The surface that this nanobody covers on ThiS, a sulfur transfer protein from Spiribacter, is a largely hydrophobic stretch of beta strands and adjoining loops, with charged residues around it. Every structure and every effect on binding described here is a computed prediction, presumably a reasonable guess but not a measurement.

Target sequence: MTQRIELFGVLREAVGASEVSLDLEPPVTVDEVLEHLQATYPGVMPHLPRVACAVGDEMRSRQSVLAQDETLVLLPPVSGG

Starting nanobody: EVQLVESGGGLVQPGGSLRLSCAASGFTISDHWMSWVRQAPGKGLEWIGTILDDGRKFYNPSLKSLVTISRDNSKNTLYLQMNSLRAEDTATYYCAASSGEYFPLSDFDGFYWGQGTTVTVSS

Here is the predicted structure of the unmutated complex.
């Protein structure tokens, strides 16, 4: 089972893709996904503390639980470098 | 050259509604991420929401029930509909354009800004 993540801006640049799938089995929290993402792609680590999180058009807290069919959207607050 | 001109501000009573406009020139708004941000007197900038080039919308959760972002691509114009206005919604409202994929959440440099339009909510 995998968790999908949509990436923009500096996050997309650090990962090299606009979308990735992580080897995580939902249900998982947003925090758990972010920990796995930075372990897999360390280049995102400097940016993650300030990123907002969403599913669809709904902003989500980092304690929010993600369902199997939900894609996590990461909203970077800074214009990249 | 890029230009953003906000309009539609003014005095409105509590509980009222108002639609702000942002006319863009020098670029096509549907090719860019467009945002609304406001600044209350004596306060910092506060992100209201962003519409992506594909039409997806994201809102500040504290404001989501009060506002709607839309655009009219044929007029190259961005809109902010505000309902159930309160005194704390008194602010200067700005539209912003991004050349990249970023939200004006806490870092407001690197966006193109209009001059702002002022909304006063007062009885």
């Amino acid at each position: 089972m995998t968790q999908r993540i949509e990436l923009f801006g500096v996050l997309r640049e650090a990962v090299g893709a606009s979308e990735v799938s992580l080897d995580l089995e939902p249900p998982v929290t947003v925090d758990e996904v972010l920990e796995h993402l930075q372990a897999t792609y360390p280049g995102v680590m400097p940016h993650l503390p300030r990123v907002a999180c969403a599913v669809g058009d709904e902003m989500r807290s980092r304690q929010s639980v993600l369902a199997q069919d939900e894609t996590l959207v990461l909203l970077p607050p800074v214009s990249g470098g | 050259e890029v230009q953003l001109v906000e309009s539609g501000g003014g005095l409105v009573q509590p509980g009222g509604s108002l639609r702000l406009s942002c006319a863009a020139s020098g670029f096509t708004i549907s090719d860019h991420w467009m945002s609304w941000v406001r600044q209350a007197p004596g306060k910092g900038l506060e992100w209201i929401g962003t519409i992506l080039d594909d039409g997806r919308k994201f809102y500040n959760p504290s404001l989501k029930s009060l506002v709607t972002i839309s655009r009219d691509n044929s007029k190259n114009t961005l809109y902010l509909q505000m309902n159930s206005l309160r005194a704390e919604d008194t602010a200067t409202y700005y539209c912003a354009a991004s050349s990249g994929e970023y939200f004006p959440l806490s870092d407001f440099d690197g966006f193109y800004w209009g001059q702002g339009t002022t909304v006063t909510v007062s009885s």

Residues are numbered sequentially along each chain, not by an antibody scheme. Each mutant carries one replacement in the binder and is compared with the reference, the best design up to that point.

## Mutant 1: Gly110 to Tyr

Gly110, in the binder's CDR3 loop, has no lasting contact with the target. The Tyr variant is predicted to be a worse binder than the reference, so Gly stays.

The new ring finds no stable partner, and binder Phe103 loses its packing against target Pro76. A side chain here may disturb the shape of CDR3.

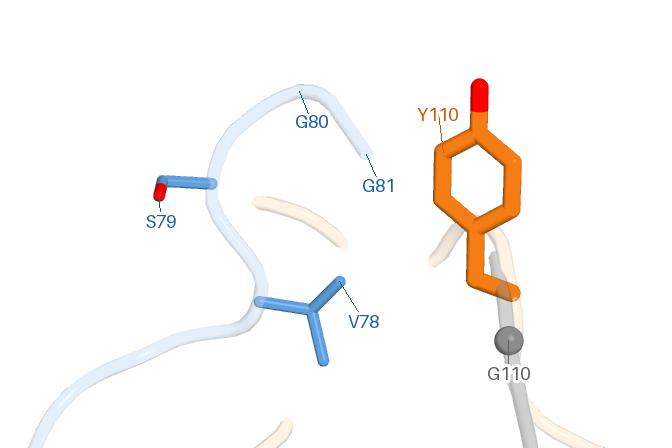
Gly110 to Tyr, with the old residue in gray, the new one in orange, and target Val78, Ser79, Gly80 and Gly81 in blue. The close-ups each come from a single predicted structure, whose polar contacts are dashed; the discussion ignores those that don't recur across predictions.

## Mutant 2: Glu101 to Asp

Glu101 in CDR3 lies against target Phe8, hydrogen-bonds to the backbone of target Gly9 and forms a salt bridge with target Arg12. Shortening it to Asp seems to hurt modelled binding, and the replacement is dropped.

Asp keeps only the salt bridge. Other CDR3 residues lose packing against target Pro76 and Val78, although contacts appear with target Met59 and Arg50. Perhaps the shorter side chain tugs the loop out of place to reach its partner.

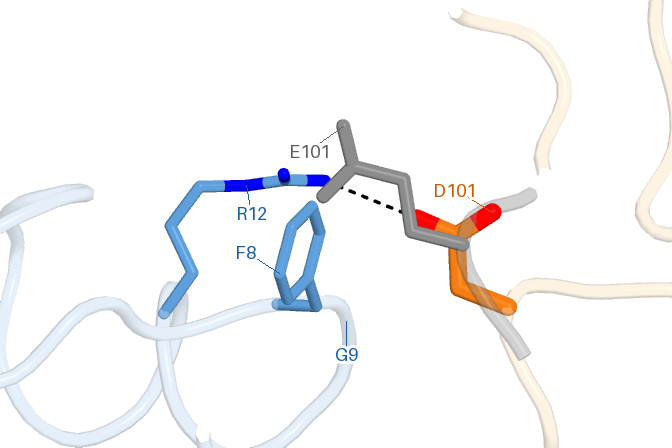
Glu101 to Asp, with target Phe8, Gly9 and Arg12.

## Mutant 3: Tyr102 to Glu

Tyr102 in CDR3 touches target Gly9, Val10, Pro76, Val78 and Ser79, and hydrogen-bonds to the Val10 backbone. The prediction for Glu suggests essentially unchanged binding, so the reference stands.

Glu rests against target Val78 and hydrogen-bonds to target Ser79, while packing elsewhere shows both gains and losses. The ring's broad contacts may be worth less than they appear.

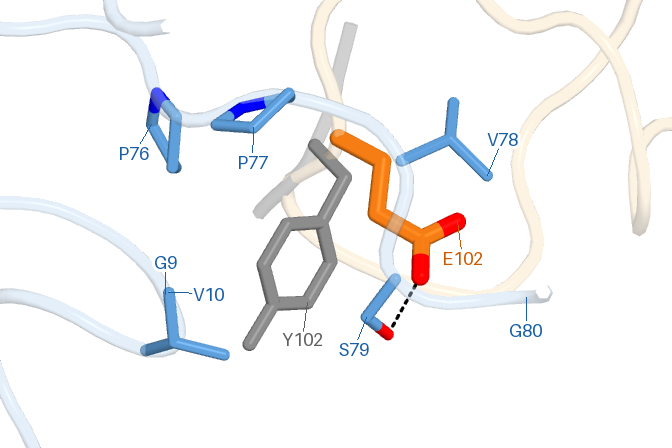
Tyr102 to Glu, with target Gly9, Val10 and Pro76 through Gly80.

## Mutant 4: Phe103 to Ile

Phe103 in CDR3 sits against target Leu75 and Pro76 and shares a backbone-to-backbone hydrogen bond with that proline. When Ile is tried, predicted binding rises, and this mutant becomes the reference.

Ile keeps the Leu75 contact and the backbone bond, and binder Trp33 now reaches Leu75 too. The smaller side chain probably lets its neighbours settle more closely. That seems to outweigh the loss of binder Lys64's hydrogen bond to target Asp57 and binder Tyr102's packing against target Val10.

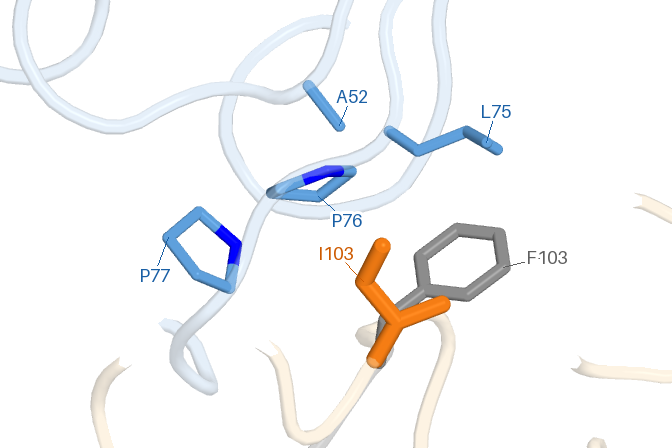
Phe103 to Ile, with target Ala52, Leu75, Pro76 and Pro77.

## Mutant 5: Ile103 to Trp

The new Ile103, touching target Leu75 and bonded to the backbone of target Pro76, now becomes Trp. This variant's modelled grip is looser than before, so Ile stays.

Trp keeps those contacts and extends to target Ala52 and Met59, but binder Phe58 loses target Val73, and binder Phe111 takes over from binder Asp107 at target Val78. The large ring may gain its extra contacts by crowding its neighbours.

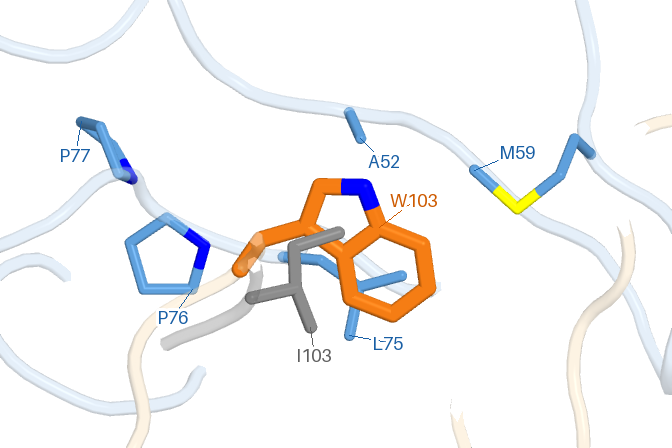
Ile103 to Trp, with target Ala52, Met59, Leu75, Pro76 and Pro77.

## Mutant 6: Glu101 to Ser

Binder Glu101, which engages target Phe8, Gly9 and Arg12, becomes a small polar residue. With Ser in place, predicted binding stays about level, and Glu is retained.

Ser only grazes target Gly9 and Pro76, while binder Ile103 picks up target Pro77. The salt bridge appears dispensable, possibly because pairing charges near solvent barely repays the cost of stripping away their water.

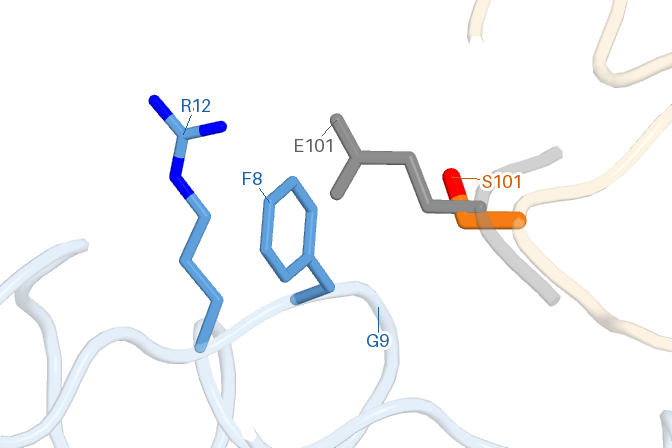
Glu101 to Ser, with target Phe8, Gly9 and Arg12.

## Mutant 7: Phe58 to Trp

Phe58 in CDR2 covers target Ala54, Asp57, Val73 and Leu75. In the prediction, the Trp variant looks like a worse binder than the reference, and it is set aside.

Trp keeps all of these partners, adds target Glu58 and hydrogen-bonds to the backbone of target Gly56. The contacts do not explain the decline, a reminder that touching more of the target need not help.

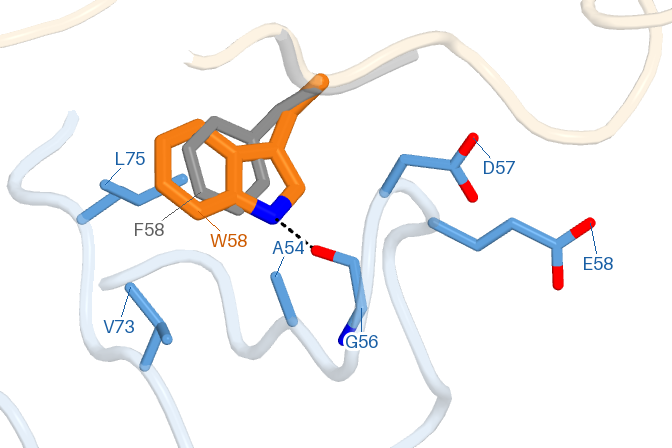
Phe58 to Trp, with target Ala54, Gly56, Asp57, Glu58, Val73 and Leu75.

## Mutant 8: Tyr102 to Glu, beside Ile103

In the current reference, binder Tyr102 lies along target Pro76, Pro77, Val78 and Ser79. Replacing it with Glu seems neutral for computed binding, and the reference is unchanged.

Glu holds on to target Pro77 and Val78, and binder Phe111 also meets Val78. A similar result in two backgrounds strengthens the inference that this position does not need an aromatic ring.

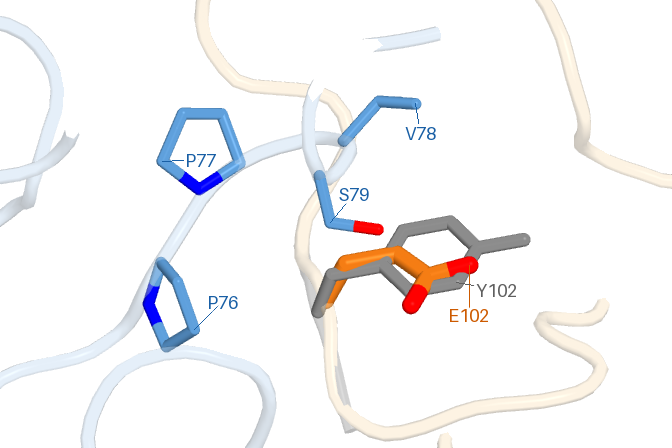
Tyr102 to Glu, with target Pro76, Pro77, Val78 and Ser79.

## Mutant 9: Leu105 to Lys

Leu105 in CDR3 rests on target Ala52 and Pro77. Modelling Lys here suggests poorer binding, so Leu remains.

Lys keeps Pro77 and hydrogen-bonds to the backbone of target Arg50, but leaves Ala52, and binder Asp107 parts from target Val78. The new polar bond probably cannot make up for leucine's hydrophobic fit.

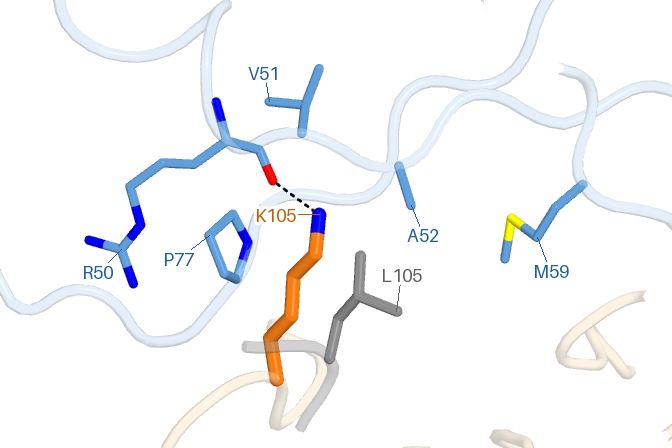
Leu105 to Lys, with target Arg50, Val51, Ala52, Met59 and Pro77.

## Mutant 10: Trp33 to Val

Trp33 in CDR1 spans target Phe8 and Leu75. When Val is tried, predicted binding drops sharply, and Trp is kept.

Val makes no lasting contact with the target. Binder Ile103 gains target Met59 but loses its backbone bond to target Pro76. The large indole likely both covers hydrophobic surface and helps to hold CDR3 in position.

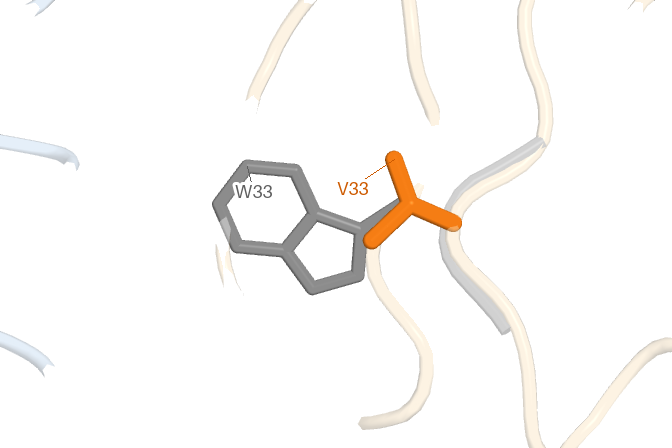
Trp33 to Val, with the old binder laid onto the new pose and no target residue drawn.

## Mutant 11: Glu101 to Gln

Binder Glu101, the partner of target Phe8, Gly9 and Arg12, becomes its uncharged counterpart. The Gln variant's predicted grip is about as tight as before, and Glu stays.

Gln preserves the Phe8 contact and the Gly9 hydrogen bond without the salt bridge. As with Ser, the charge seems to contribute little.

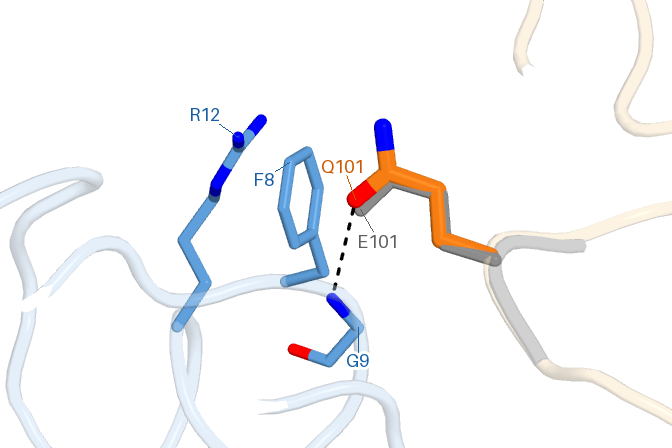
Glu101 to Gln, with target Phe8, Gly9 and Arg12.

## Mutant 12: Asp107 to Val

Asp107 in CDR3 leans on target Val78. With Val in its place, predicted binding rises, and the replacement joins Ile103 in the reference.

The new side chain touches the same target residue, so the likely difference is chemical. A carboxylate is costly to shield from water against a nonpolar neighbour, whereas valine suits that setting.

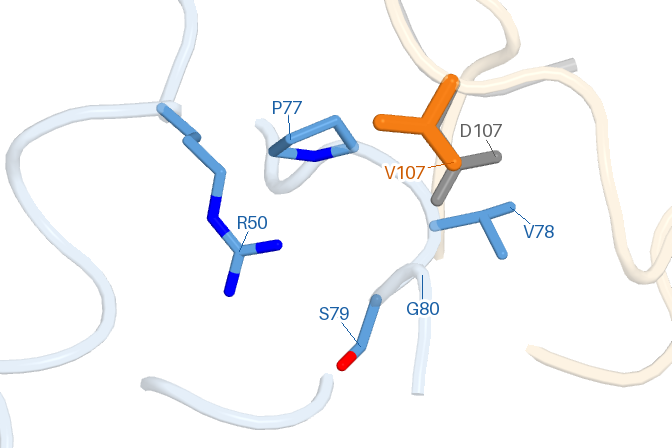
Asp107 to Val, with target Arg50 and Pro77 through Gly80.

## Mutant 13: Tyr102 to Gly

In this reference, binder Tyr102 touches only target Val78. The Gly variant is predicted to be a better binder, and it becomes the reference, carrying Ile103 and Val107 with it.

Gly merely brushes target Pro76, Pro77 and Val78, while binder Val107 moves from Val78 to target Arg50 and Pro77. Since Glu at position 102 is neutral in earlier backgrounds, losing the ring may not be the whole reason. Glycine's tiny size or backbone freedom may let the loop settle better.

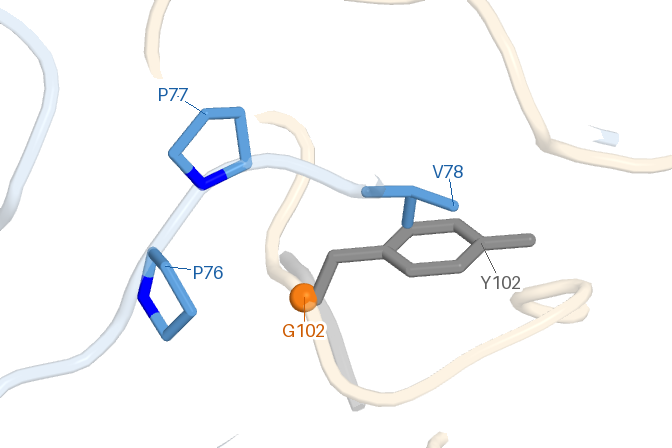
Tyr102 to Gly, with target Pro76, Pro77 and Val78.

## Mutant 14: Ile103 to Phe

Binder Ile103 still touches target Leu75 and bonds to the backbone of target Pro76. Restoring the original Phe seems to hurt modelled binding badly, so Ile is retained.

Phe keeps those contacts and adds packing against Pro76, but binder Trp33 loses target Leu75 and binder Val107 loses target Arg50. Together with the Trp result at position 103, this suggests that aromatic bulk here interferes with the surrounding fit.

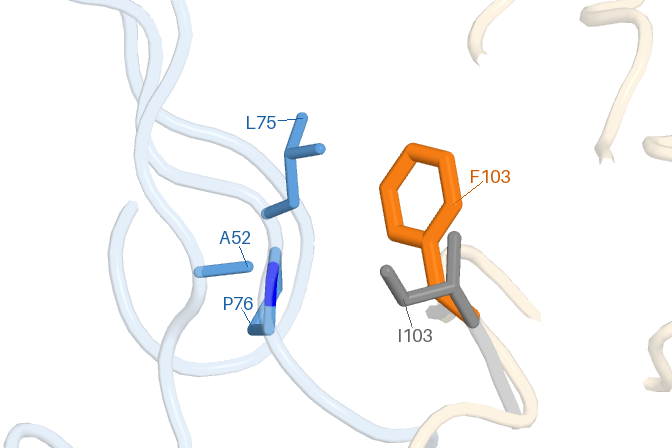
Ile103 to Phe, with target Ala52, Leu75 and Pro76.

## Mutant 15: Leu105 to Pro

Binder Leu105 now sits against target Ala52 alone. The prediction for Pro suggests much poorer binding, and the replacement is discarded.

Pro leaves Ala52 and scarcely reaches target Pro77, which binder Val107 also loses. Like Lys, it gives up leucine's hydrophobic contact, and its rigid backbone may distort the loop as well.

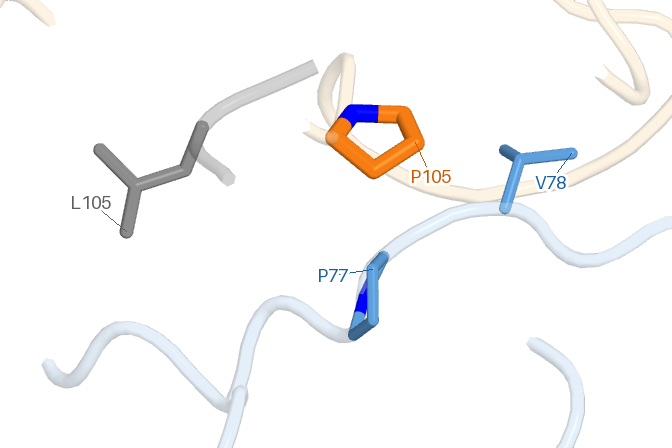
Leu105 to Pro, with target Pro77 and Val78 and the old binder laid onto the new pose.

## Mutant 16: Ser99 to Leu

Ser99 in CDR3 makes only glancing contact with target Val78. When Leu is tried, computed binding holds roughly steady, and Ser stays.

Leu finds no consistent partner on the target. Added hydrophobic surface presumably earns nothing unless it has something to cover.

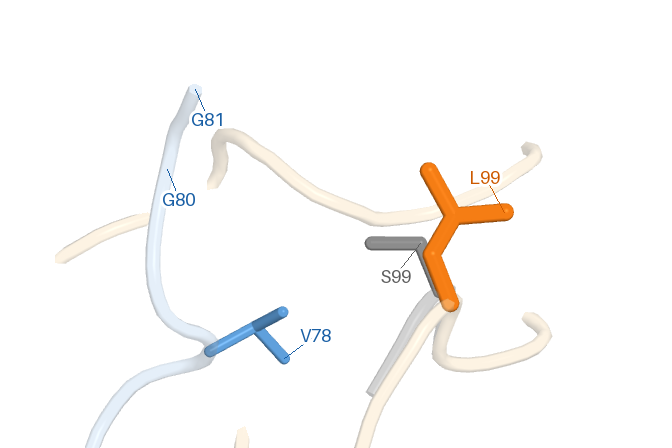
Ser99 to Leu, with target Val78, Gly80 and Gly81.

## Mutant 17: Glu101 to Ile

Binder Glu101, still engaging target Phe8, Gly9 and Arg12, becomes a branched hydrophobic residue. The Ile variant's predicted grip is far looser than before, so Glu remains.

The binder shifts its pose. Ile101 meets target Leu75 and forms a backbone bond with target Val78, while binder Ile103 loses both Leu75 and its bond to target Pro76. Because Ser and Gln are tolerated, lost charge is an unlikely cause. Ile may instead be drawn toward the hydrophobic patch, pulling the loop out of register.

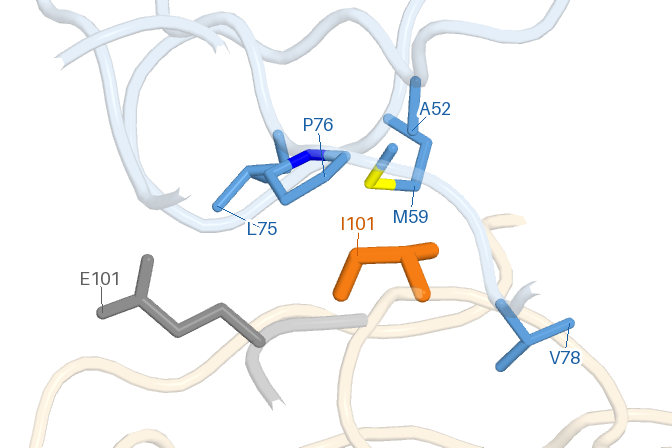
Glu101 to Ile, with target Ala52, Met59, Leu75, Pro76 and Val78 and the old binder laid onto the new pose.

## Mutant 18: Gly110 to Ile

Binder Gly110 lies just within reach of target Val78. With Ile in place, predicted binding falls steeply, and Gly is kept.

Ile makes no stable target contact. Binder Val107 loses target Arg50 and Pro77, and binder Phe111 loses target Val78. New salt bridges, from binder Lys64 to target Glu58 and binder Asp109 to target Arg50, do not appear to compensate. As with Tyr, bulk here probably disrupts a loop shape that glycine allows.

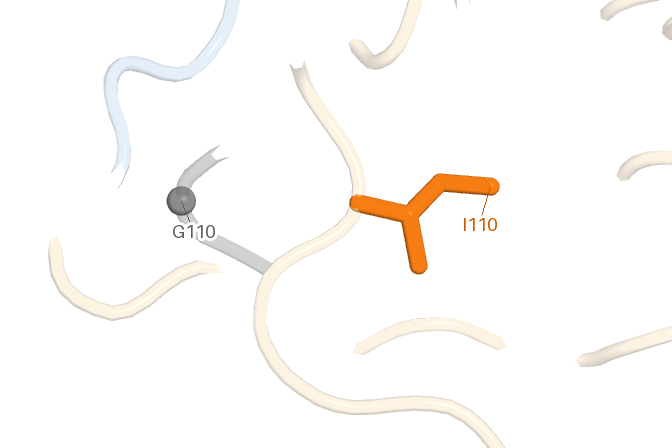
Gly110 to Ile, with the old binder laid onto the new pose and no target residue drawn.

## The final design and what the target favors

The best design overall is mutant 13, which combines Phe103 to Ile, Asp107 to Val and Tyr102 to Gly. It is predicted to bind far better than the starting nanobody, with a confidently modelled interface.

Final nanobody: EVQLVESGGGLVQPGGSLRLSCAASGFTISDHWMSWVRQAPGKGLEWIGTILDDGRKFYNPSLKSLVTISRDNSKNTLYLQMNSLRAEDTATYYCAASSGEGIPLSVFDGFYWGQGTTVTVSS

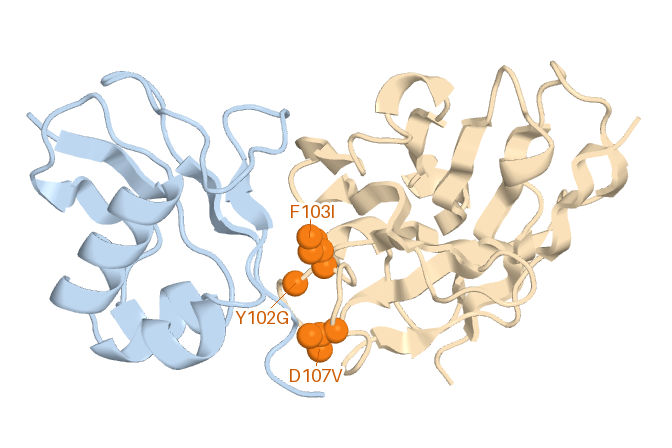
The whole final complex, with the target in pale blue, the binder in pale orange and the side chains that differ from the start as orange spheres.

The predictions favor a binder that covers the target's hydrophobic surface with side chains of fitting size. Binder Trp33 spans target Phe8 and Leu75, and binder Phe58, preferred over Trp, covers target Ala54, Asp57, Met59, Val73 and Leu75. In CDR3, Ile103 meets target Leu75 and bonds to the backbone of target Pro76, Leu105 covers target Ala52, and Val107 lies against target Arg50 and Pro77.

Other contacts in the final model are untested by replacement. Binder Trp47 and Pro61 touch target Met59, binder Leu52 touches target Phe8, and binder Phe111 touches target Val78. Binder Arg56 and Lys64 form salt bridges with target Glu6 and Asp57, respectively.

Around this core, the predictions favor glycine at binder positions 102 and 110, accept Glu, Gln or Ser at 101, and are indifferent between Ser and Leu at 99. They disfavor shrinking Trp33 to Val, Asp or Ile at 101, aromatic rings at 103, Lys or Pro at 105, Asp at 107 and bulk at 110. Above all, they favor leaving CDR3 free to settle against the target over adding contacts at its neighbours' expense.